# Reading a nanobody interface with a Toprim domain-containing protein

The target, a Toprim domain-containing protein from Candidatus Thermoplasmatota: MERQELLEALGKGLREVDAVVVEGARDEEALRSLFPWVNVVRLNTGRDMVSLAEELSSLYARILVLTDFDRKGRILGRRLSHLLRSMGVAVDDALRREFASLGLVHVEELPAVIERITTQ

The starting binder, a 120-residue nanobody: QVQLQESGGGLVQAGGSLRLSCAASGSTSSIVYMGWYRQAPGKEREQVAGINYRGNTNYADSVKGRFTISRDNDTVYLQMNSLKPEDTAVYYCAAIDYEDYLLLGQPAYWGQGTQVTVSS

Predicted complex (target, then binder):
């Protein structure tokens, strides 16, 4: 798949959500380097997760939870997703699976992963 | 095409304030993000603040709580409070067209830059 085709497909999905939650600053930087217009929120800010979910639910209707795909990131993602759904937020699991299908483990690696899978 | 005109830079004492403006003209309907970048002598250009087509804002960690980005139609403002000598840089307005950014990997439209100097 051509790099531009892949980025257009991911970008189209990202335009459908109101916010993307990532774990930390390096994840935000990685995502913004590819999609600077995306509204990114960090999970790792010192706030407890319930308070963050309450704020997000007051602002946004549809959210991508884009925590890492390792064991820790999946646990964090499941917990946040449960909270958001209990508060009436649509959580975009399909878009998360699209990112996983790239072989992505750590969100901060996204630019490198895209480069690897789109070059020969 | 899009033209960007910056104004509002200058010399200010530490602790002072400045307000930068960036007026966009031309074919602006496809712009998904406008923002401010800065470059200090001997350093790489860094993102400072941005605002997307939905009105969501983001800030570099070094300026959070001190700088505020806002938009009125096609003009973007950066209110810079509590300025520090390390904020000294040339500040550039930039605008991102969705398709151009996916091709180029960087904003397609830039202002000429405006010098901000913060003396101690």
């Amino acid at each position: 798949m051509e790099r531009q085709e892949l980025l257009e497909a991911l970008g189209k999905g990202l335009r459908e959500v109101d916010a993307v939650v990532v774990e930390g600053a390096r994840d935000e930087e990685a995502l913004r380097s590819l999609f600077p217009w995306v509204n990114v929120v960090r999970l790792n800010t010192g706030r407890d997760m319930v308070s963050l979910a309450e704020e997000l639910s007051s602002l946004y209707a549809r959210i991508l939870v884009l925590t890492d795909f390792d064991r820790k990131g999946r646990i964090l993602g499941r917990r946040l997703s449960h909270l958001l759904r209990s508060m009436g937020v649509a959580v975009d699991d399909a878009l998360r699976r699209e990112f996983a299908s790239l072989g992505l483990v750590h969100v901060e690696e996204l630019p490198a992963v895209i480069e690897r899978i789109t070059t020969q | 095409q899009v033209q960007l005109q910056e104004s509002g830079g200058g010399l200010v004492q530490a602790g002072g304030s400045l307000r930068l403006s960036c007026a966009a003209s031309g074919s602006t309907s496809s712009i998904v993000y406008m923002g401010w970048y800065r470059q200090a002598p001997g350093k790489e250009r860094e993102q400072v603040a941005g605002i997307n087509y939905r009105g969501n804002t983001n800030y570099a960690d070094s300026v959070k709580g001190r700088f505020t980005i806002s938009r009125d139609n096609d003009t973007v403002y950066l209110q810079m409070n509590s300025l520090k000598p390390e904020d000294t840089a040339v500040y550039y307005c930039a605008a991102i067209d969705y398709e151009d950014y996916l091709l180029l990997g960087q904003p397609a439209y830039w202002g000429q830059g405006t010098q901000v100097t913060v003396s101690s």

The site combined a helical stretch of the target, from Gln4 to Arg15, with a loop carrying Pro36 and Trp37. All three of the nanobody's binding loops met Trp37, while CDR3 also lay along the helix and CDR2 reached the target's Asp18 and Asn39. Numbering is sequential along each chain and follows no antibody scheme.

Every structure here was predicted, and every binding outcome was computed from those models rather than measured. Each candidate was made by changing the incumbent, the best binder up to that point.

## CDR3 and its neighbours along the helix

The first candidate changed tyrosine 53 to tryptophan in CDR2 and leucine 103 to proline in CDR3. The tyrosine had grazed the target's Arg15 and Trp37, and the leucine had rested on Gln4. As a result of these changes, much predicted affinity was lost. No reliable pose emerged. Proline restricts the backbone and may have distorted CDR3, but the two effects could not be separated.

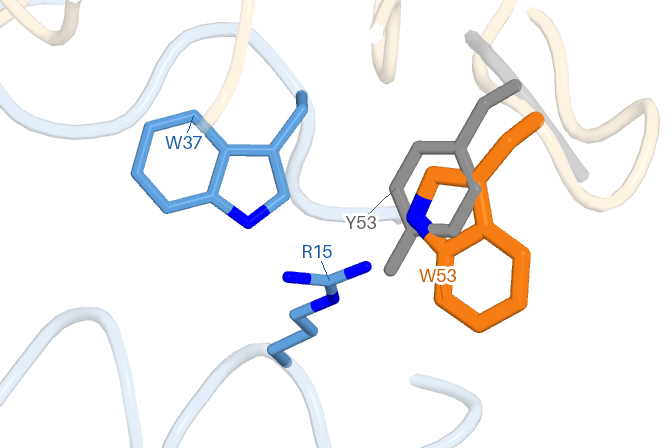
Tyrosine 53 to tryptophan beside the target's Arg15 and Trp37, with the old side chain gray, the new one orange and target residues blue. Throughout, dashed lines are the polar contacts of just the one model drawn; a bond that most other predictions lack is treated as absent in the text.

Next came tyrosine 98 to leucine and leucine 102 to tryptophan, both in CDR3. The tyrosine had hydrogen-bonded to the target's backbone at Glu8 and Lys12 and lain against Arg15 and Trp37; the leucine had touched Leu7 and Glu8. Checked in silico, the pair looked like a large downgrade. The binder could not be placed with confidence, perhaps because a useful ring was gone or the new one crowded the helix.

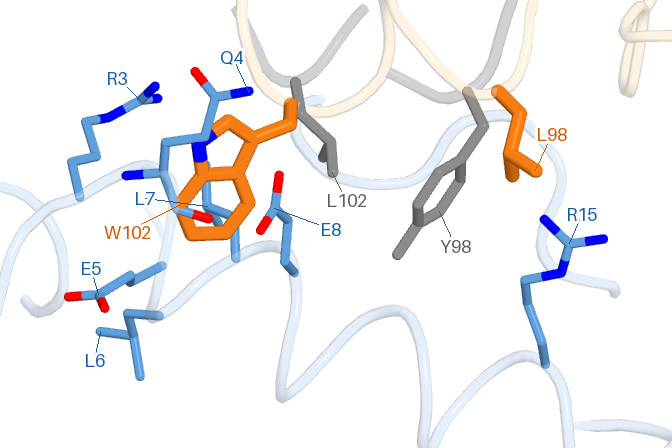
Tyrosine 98 to leucine and leucine 102 to tryptophan, overlaid on the earlier pose, with the target's Arg3 through Glu8 and Arg15.

Another candidate changed tyrosine 33 to leucine in CDR1 and leucine 102 to histidine. The tyrosine had covered the target's Pro36 and Trp37, and the leucine had met Leu7 and Glu8. Given these changes, it was expected to fall far short of the incumbent in binding. Its pose was uncertain, though either change could have spoiled nonpolar packing.

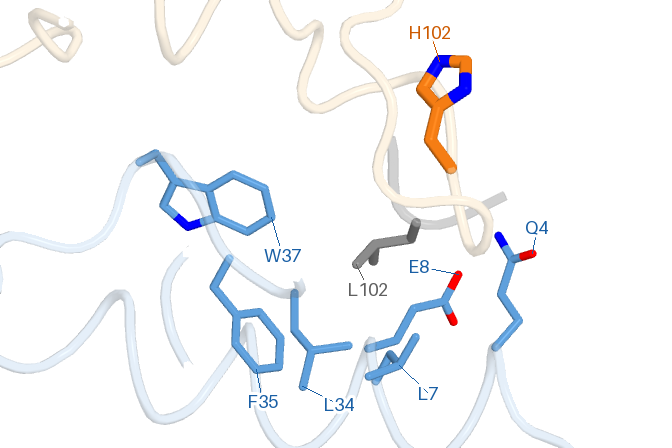
Leucine 102 to histidine, overlaid on the earlier pose, with the target's Gln4, Leu7, Glu8, Leu34, Phe35 and Trp37.

## CDR3 between the helix and the Trp37 loop

Within CDR3, isoleucine 96 to valine was paired with tyrosine 101 to glutamine. Both old residues had rested on the target's Pro36 and Trp37, and the tyrosine had also touched Leu34 and hydrogen-bonded to the backbone of Ser33. This candidate was predicted to bind far worse. No dependable contacts could be read, but two smaller side chains plausibly left the target's loop poorly covered.

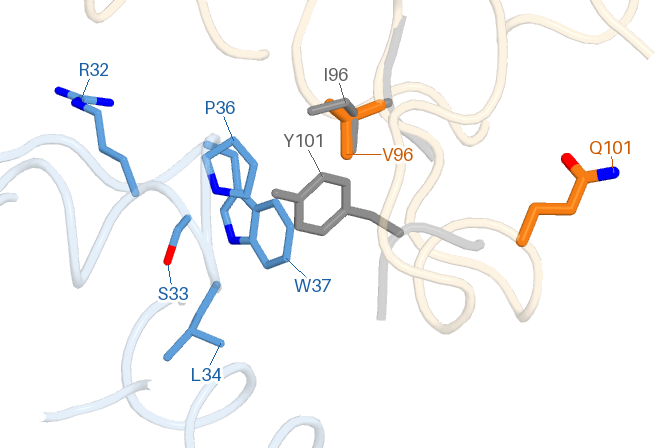
Tyrosine 101 to glutamine and isoleucine 96 to valine, overlaid on the earlier pose, with the target's Arg32, Ser33, Leu34, Pro36 and Trp37.

Tyrosine 101 to tryptophan replaced the same ring against the target's loop, while leucine 103 to arginine altered the contact with Gln4. As a result, predicted affinity was neither clearly gained nor lost, and the starting design remained the incumbent. The new tryptophan reached the target's Leu7, Gly11, Phe35 and Trp37 and hydrogen-bonded to the backbone of Leu34. The arginine's backbone bonded to the target's Gln4, while the binder's Leu102 left Leu7. The new contacts seemed roughly to repay the old.

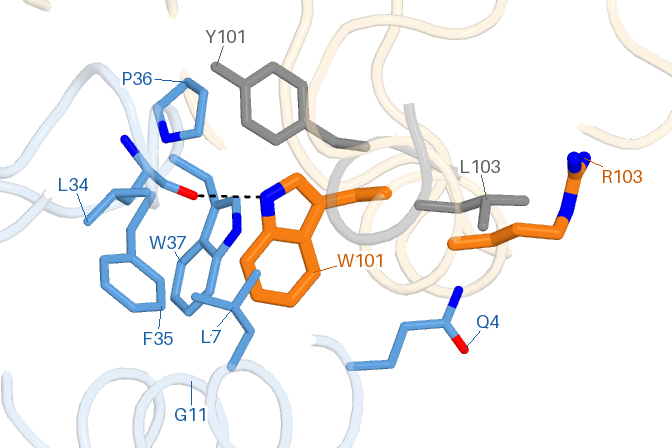
Tyrosine 101 to tryptophan and leucine 103 to arginine, with the target's Gln4, Leu7, Gly11 and Leu34 through Trp37.

The next candidate changed asparagine 56 to histidine, where CDR2 had touched the target's Asn39, and tyrosine 101 to methionine, where the ring had met Leu34, Pro36 and Trp37. In silico, this looked like a severe downgrade, with no trustworthy pose. Together with the glutamine result, it suggested that binder position 101 preferred an aromatic ring, although neither change was tested alone.

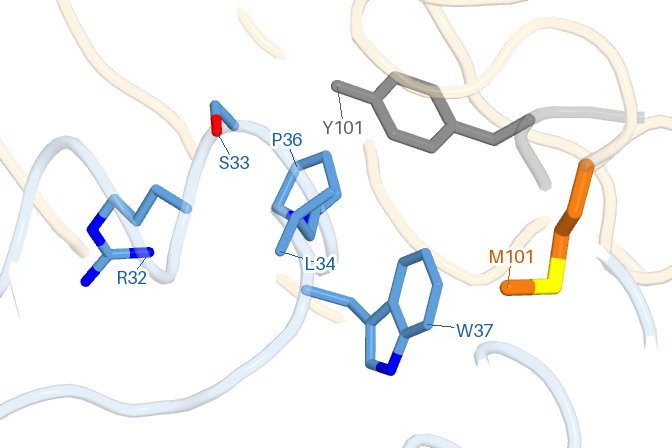
Tyrosine 101 to methionine, overlaid on the earlier pose, with the target's Arg32, Ser33, Leu34, Pro36 and Trp37.

Isoleucine 96 to glutamine and leucine 103 to methionine followed. The isoleucine had lain against the target's Pro36 and Trp37, the leucine against Gln4. This candidate was expected to trail the incumbent in binding by a wide margin. Its placement was unresolved; a polar amide may have been a poor match for those two rings.

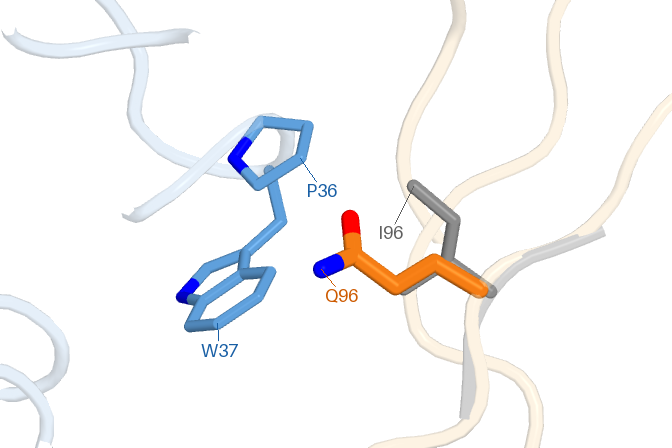
Isoleucine 96 to glutamine, overlaid on the earlier pose, with the target's Pro36 and Trp37.

Then came tyrosine 98 to tryptophan and tyrosine 101 to tryptophan. The first tyrosine had bonded to the backbone of the target's helix, the second to that of Ser33, and both had touched Trp37. By prediction, this candidate bound far better, and it became the incumbent.

The binder's Trp98 lay against the target's Lys12, Arg15 and Trp37, while its Trp101 met the target's Leu7, Glu8, Gly11, Phe35 and Trp37. Nearby, the binder's Tyr53 settled onto Arg15, and its Leu102 traded Leu7 for Lys12. The tyrosines' hydrogen bonds were gone, so broad packing across helix and loop apparently mattered more. Tryptophan 101 had brought no gain alongside arginine 103, which hinted at a role for position 98 or the pairing, without isolating either.

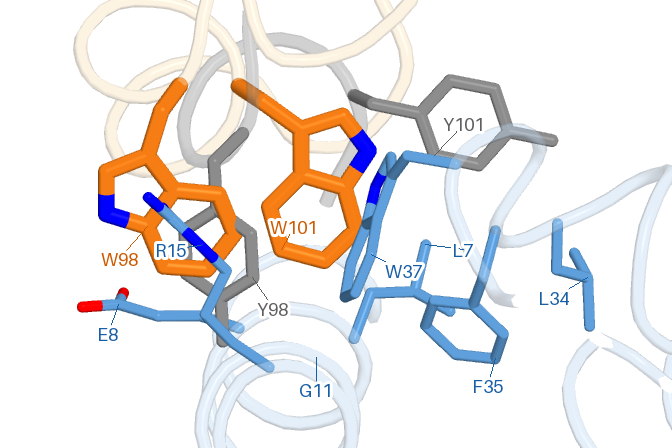
Tyrosines 98 and 101 to tryptophan, with the old binder overlaid on the new pose, beside the target's Leu7, Glu8, Gly11, Arg15, Leu34, Phe35 and Trp37.

## The charged face of the helix

With both tryptophans carried forward, a candidate changed asparagine 56 to serine and leucine 102 to arginine. The asparagine had touched the target's Asn39, the leucine Glu8 and Lys12. As a result, predicted affinity was lost. Serine kept the Asn39 contact, and arginine formed a salt bridge with Glu8 but sat close to the positive Lys12. Repulsion, along with the cost of partly burying a charge, may have outweighed the bridge.

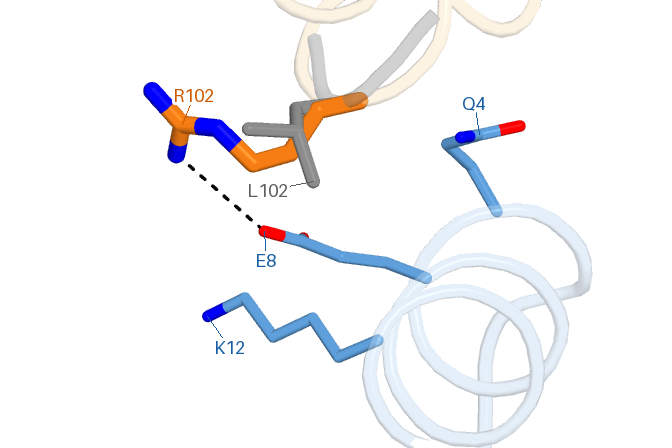
Leucine 102 to arginine, with the target's Gln4, Glu8 and Lys12.

Asparagine 52 to methionine in CDR2 came with tryptophan 98 to glutamate. The asparagine had rested on the target's Trp37 and hydrogen-bonded to its backbone; the tryptophan had spanned Lys12, Arg15 and Trp37. Checked computationally, this looked like a major downgrade. No convincing pose was found. Any attraction between glutamate and the helix's positive residues seemingly failed to replace what was removed.

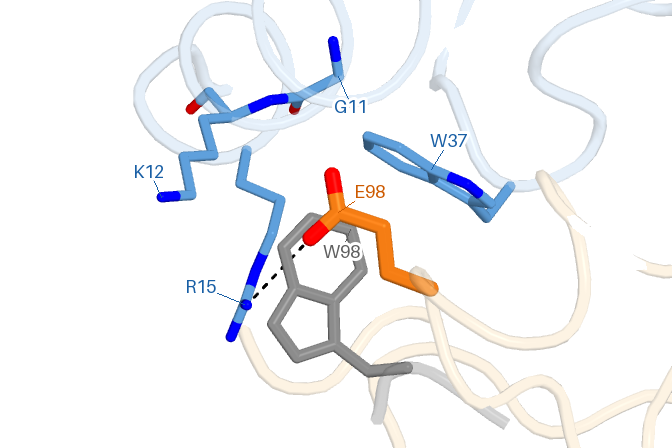
Tryptophan 98 to glutamate, with the target's Gly11, Lys12, Arg15 and Trp37.

## CDR1 and CDR2 around Arg15 and Trp37

The next changes were valine 32 to isoleucine in CDR1 and leucine 103 to lysine. The valine had pressed on the target's Trp37, while the leucine by then only brushed Gln4. Given this pair, the candidate was expected to surpass the incumbent in binding, and both changes were kept. Isoleucine still met Trp37 and lysine stayed marginal, while the binder's Trp101 lost its Trp37 contact. The extra carbon might have improved the fit, but the contacts did not explain the gain.

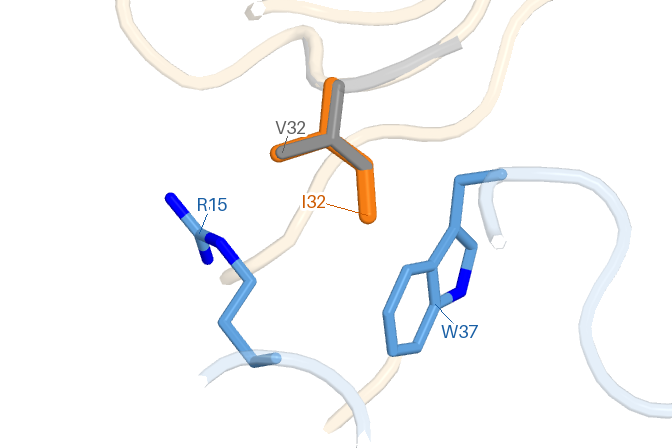
Valine 32 to isoleucine, with the target's Arg15 and Trp37.

A CDR2 candidate changed asparagine 52 to arginine and tyrosine 53 to histidine. The asparagine had held the backbone of the target's Trp37, and the tyrosine had come to both touch and hydrogen-bond with Arg15. In the models, this candidate bound far worse. The new arginine touched the target's Trp37 and Asn39 but bonded instead to the backbone of Val17 and Asp18, and histidine scarcely reached Arg15. Packing on the target's Pro36, Asp18 and Arg32 was also reduced, suggesting that the pair had unsettled its neighbours.

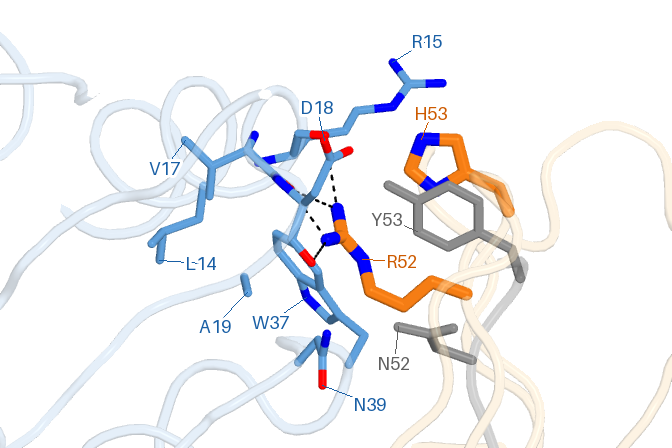
Asparagine 52 to arginine and tyrosine 53 to histidine, with the target's Leu14, Arg15, Val17, Asp18, Ala19, Trp37 and Asn39.

Tyrosine 53 to tryptophan returned, this time with aspartate 100 to methionine in CDR3. The tyrosine had bonded to the target's Arg15, whereas the aspartate had no consistent partner. Predicted affinity was gained, and this candidate became the incumbent. The new tryptophan lay against the target's Arg15 and Trp37, and the binder's Arg54 gained a hydrogen bond to the target's backbone at Val17. Wider packing was a plausible cause, although methionine, which made no lasting contact, could have helped indirectly. In hindsight, proline became the likelier culprit in the first candidate, albeit in a different background.

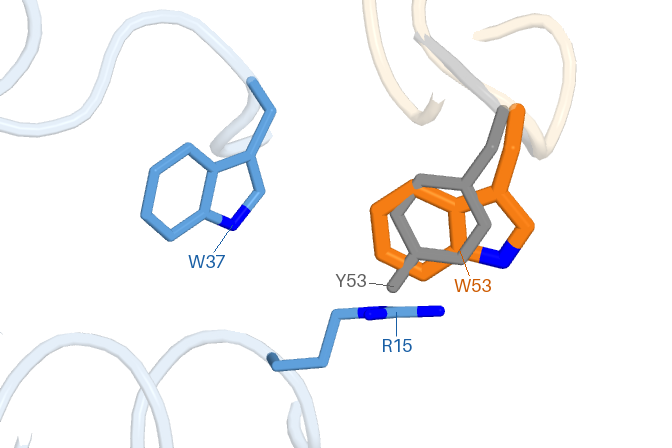
Tyrosine 53 to tryptophan, with the target's Arg15 and Trp37.

Isoleucine 32 to alanine was then combined with leucine 104 to threonine in CDR3. The isoleucine had leaned on the target's Trp37, and the leucine had skimmed Gln4. In silico, this looked like a steep downgrade. Alanine hardly reached Trp37, threonine remained peripheral, and the binder's Leu102 lost its backbone bond to Gln4. Binder position 32 probably needed more bulk, though threonine might also have disturbed CDR3.

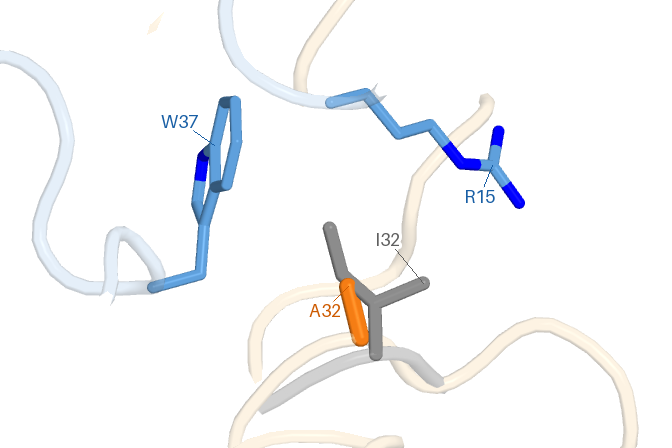
Isoleucine 32 to alanine, with the target's Arg15 and Trp37.

## CDR3 side chains and backbone near Gln4

Another candidate changed tryptophan 98 to aspartate and glycine 105 to serine. The tryptophan had covered the target's Lys12, Arg15 and Trp37, and the glycine's backbone had hydrogen-bonded to Gln4. It was expected to fall far below the incumbent in binding. Aspartate made a salt bridge with Arg15 but supplied none of the ring's packing. Serine merely grazed the target's Arg3, Leu7 and Ser33, and the backbone bonds from binder positions 101 and 105 to Gln4 disappeared. A charge pair again seemed poor compensation.

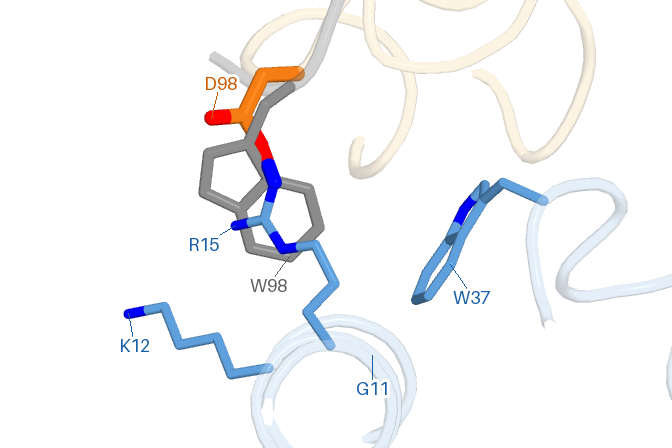
Tryptophan 98 to aspartate, with the target's Gly11, Lys12, Arg15 and Trp37.

Leucine 102 to tyrosine was also tried with glycine 105 to serine. Both old residues had bonded through their backbones to the target's Gln4, and the leucine had touched Glu8 and Lys12. This candidate was predicted to bind worse. Tyrosine lay against the target's Gln4, Leu7 and Glu8, serine found no steady partner, and the backbone bonds to Gln4 were lost. Glycine's flexibility may have permitted those bonds, but serine was never tested alone.

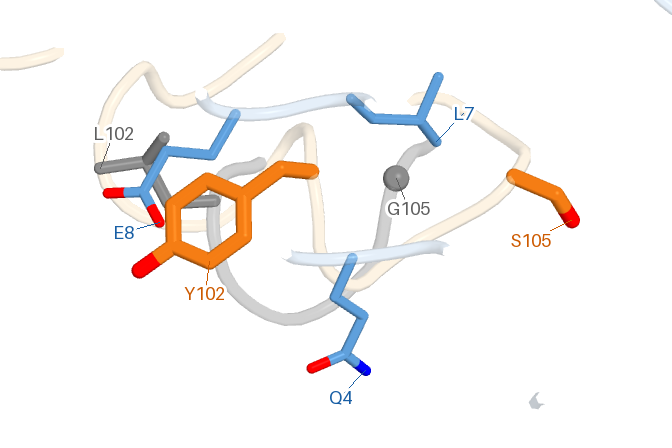
Leucine 102 to tyrosine and glycine 105 to serine, with the old binder overlaid on the new pose, beside the target's Gln4, Leu7 and Glu8.

Tryptophan 98 to proline was paired with tryptophan 101 to phenylalanine. The first ring had met the target's Lys12, Arg15 and Trp37, the second Leu7, Gly11 and Phe35. As a result of these changes, computed affinity was lost. Proline kept only the Trp37 contact, while phenylalanine lay on the target's Leu34, Pro36 and Trp37, much as the original tyrosine had. The smaller rings apparently served the loop at the expense of the helix.

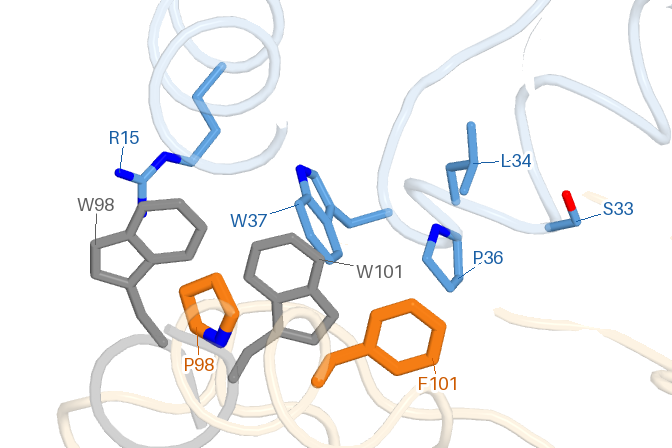
Tryptophan 101 to phenylalanine and tryptophan 98 to proline, with the old binder overlaid on the new pose, beside the target's Arg15, Ser33, Leu34, Pro36 and Trp37.

## The whole interface

The best design overall was the last incumbent: QVQLQESGGGLVQAGGSLRLSCAASGSTSSIIYMGWYRQAPGKEREQVAGINWRGNTNYADSVKGRFTISRDNDTVYLQMNSLKPEDTAVYYCAAIDWEMWLKLGQPAYWGQGTQVTVSS

It differed from the start in carrying Ile32, Trp53, Trp98, Met100, Trp101 and Lys103. It was predicted to bind far better than the starting nanobody, and its interface was modelled with confidence.

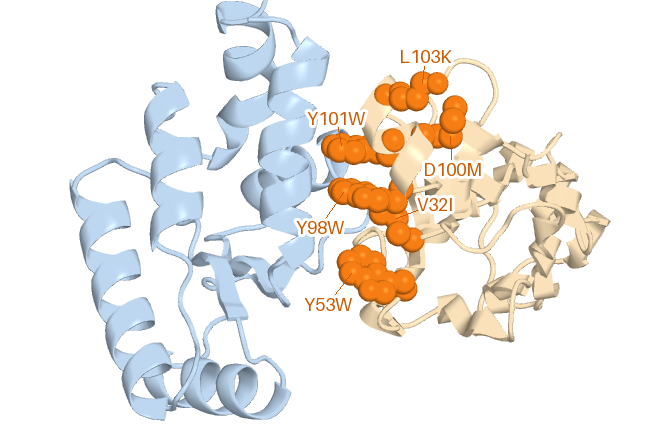
The final complex, with the target pale blue, the binder pale orange and the side chains that differ from the start as orange spheres.

Above all, the predictions favored broad packing around the target's Trp37 and the adjacent helix. On the binder, that meant tryptophans at 53 and 98 against the target's Arg15 and Trp37, and another at 101 against Leu7, Gly11 and Phe35. The binder's Ile32, Tyr33 and Ile96 completed the cover of the target's loop, and its Leu102 lay against the target's Glu8 and Lys12.

The favored design also retained polar anchors: the binder's Asn52 on the backbone of the target's Trp37, its Arg54 and Asp61 in salt bridges with the target's Asp18 and Arg42, and its CDR3 backbone, including Gly105, bonded to the target's Gln4.

The predictions disfavored binders with acidic residues at 98, nonaromatic residues at 101, smaller or polar residues at 96, alanine at 32, long side chains at 52, proline at 103, serine at 105, or arginine or a ring at 102. Because changes always came in pairs, each of these preferences remained an inference.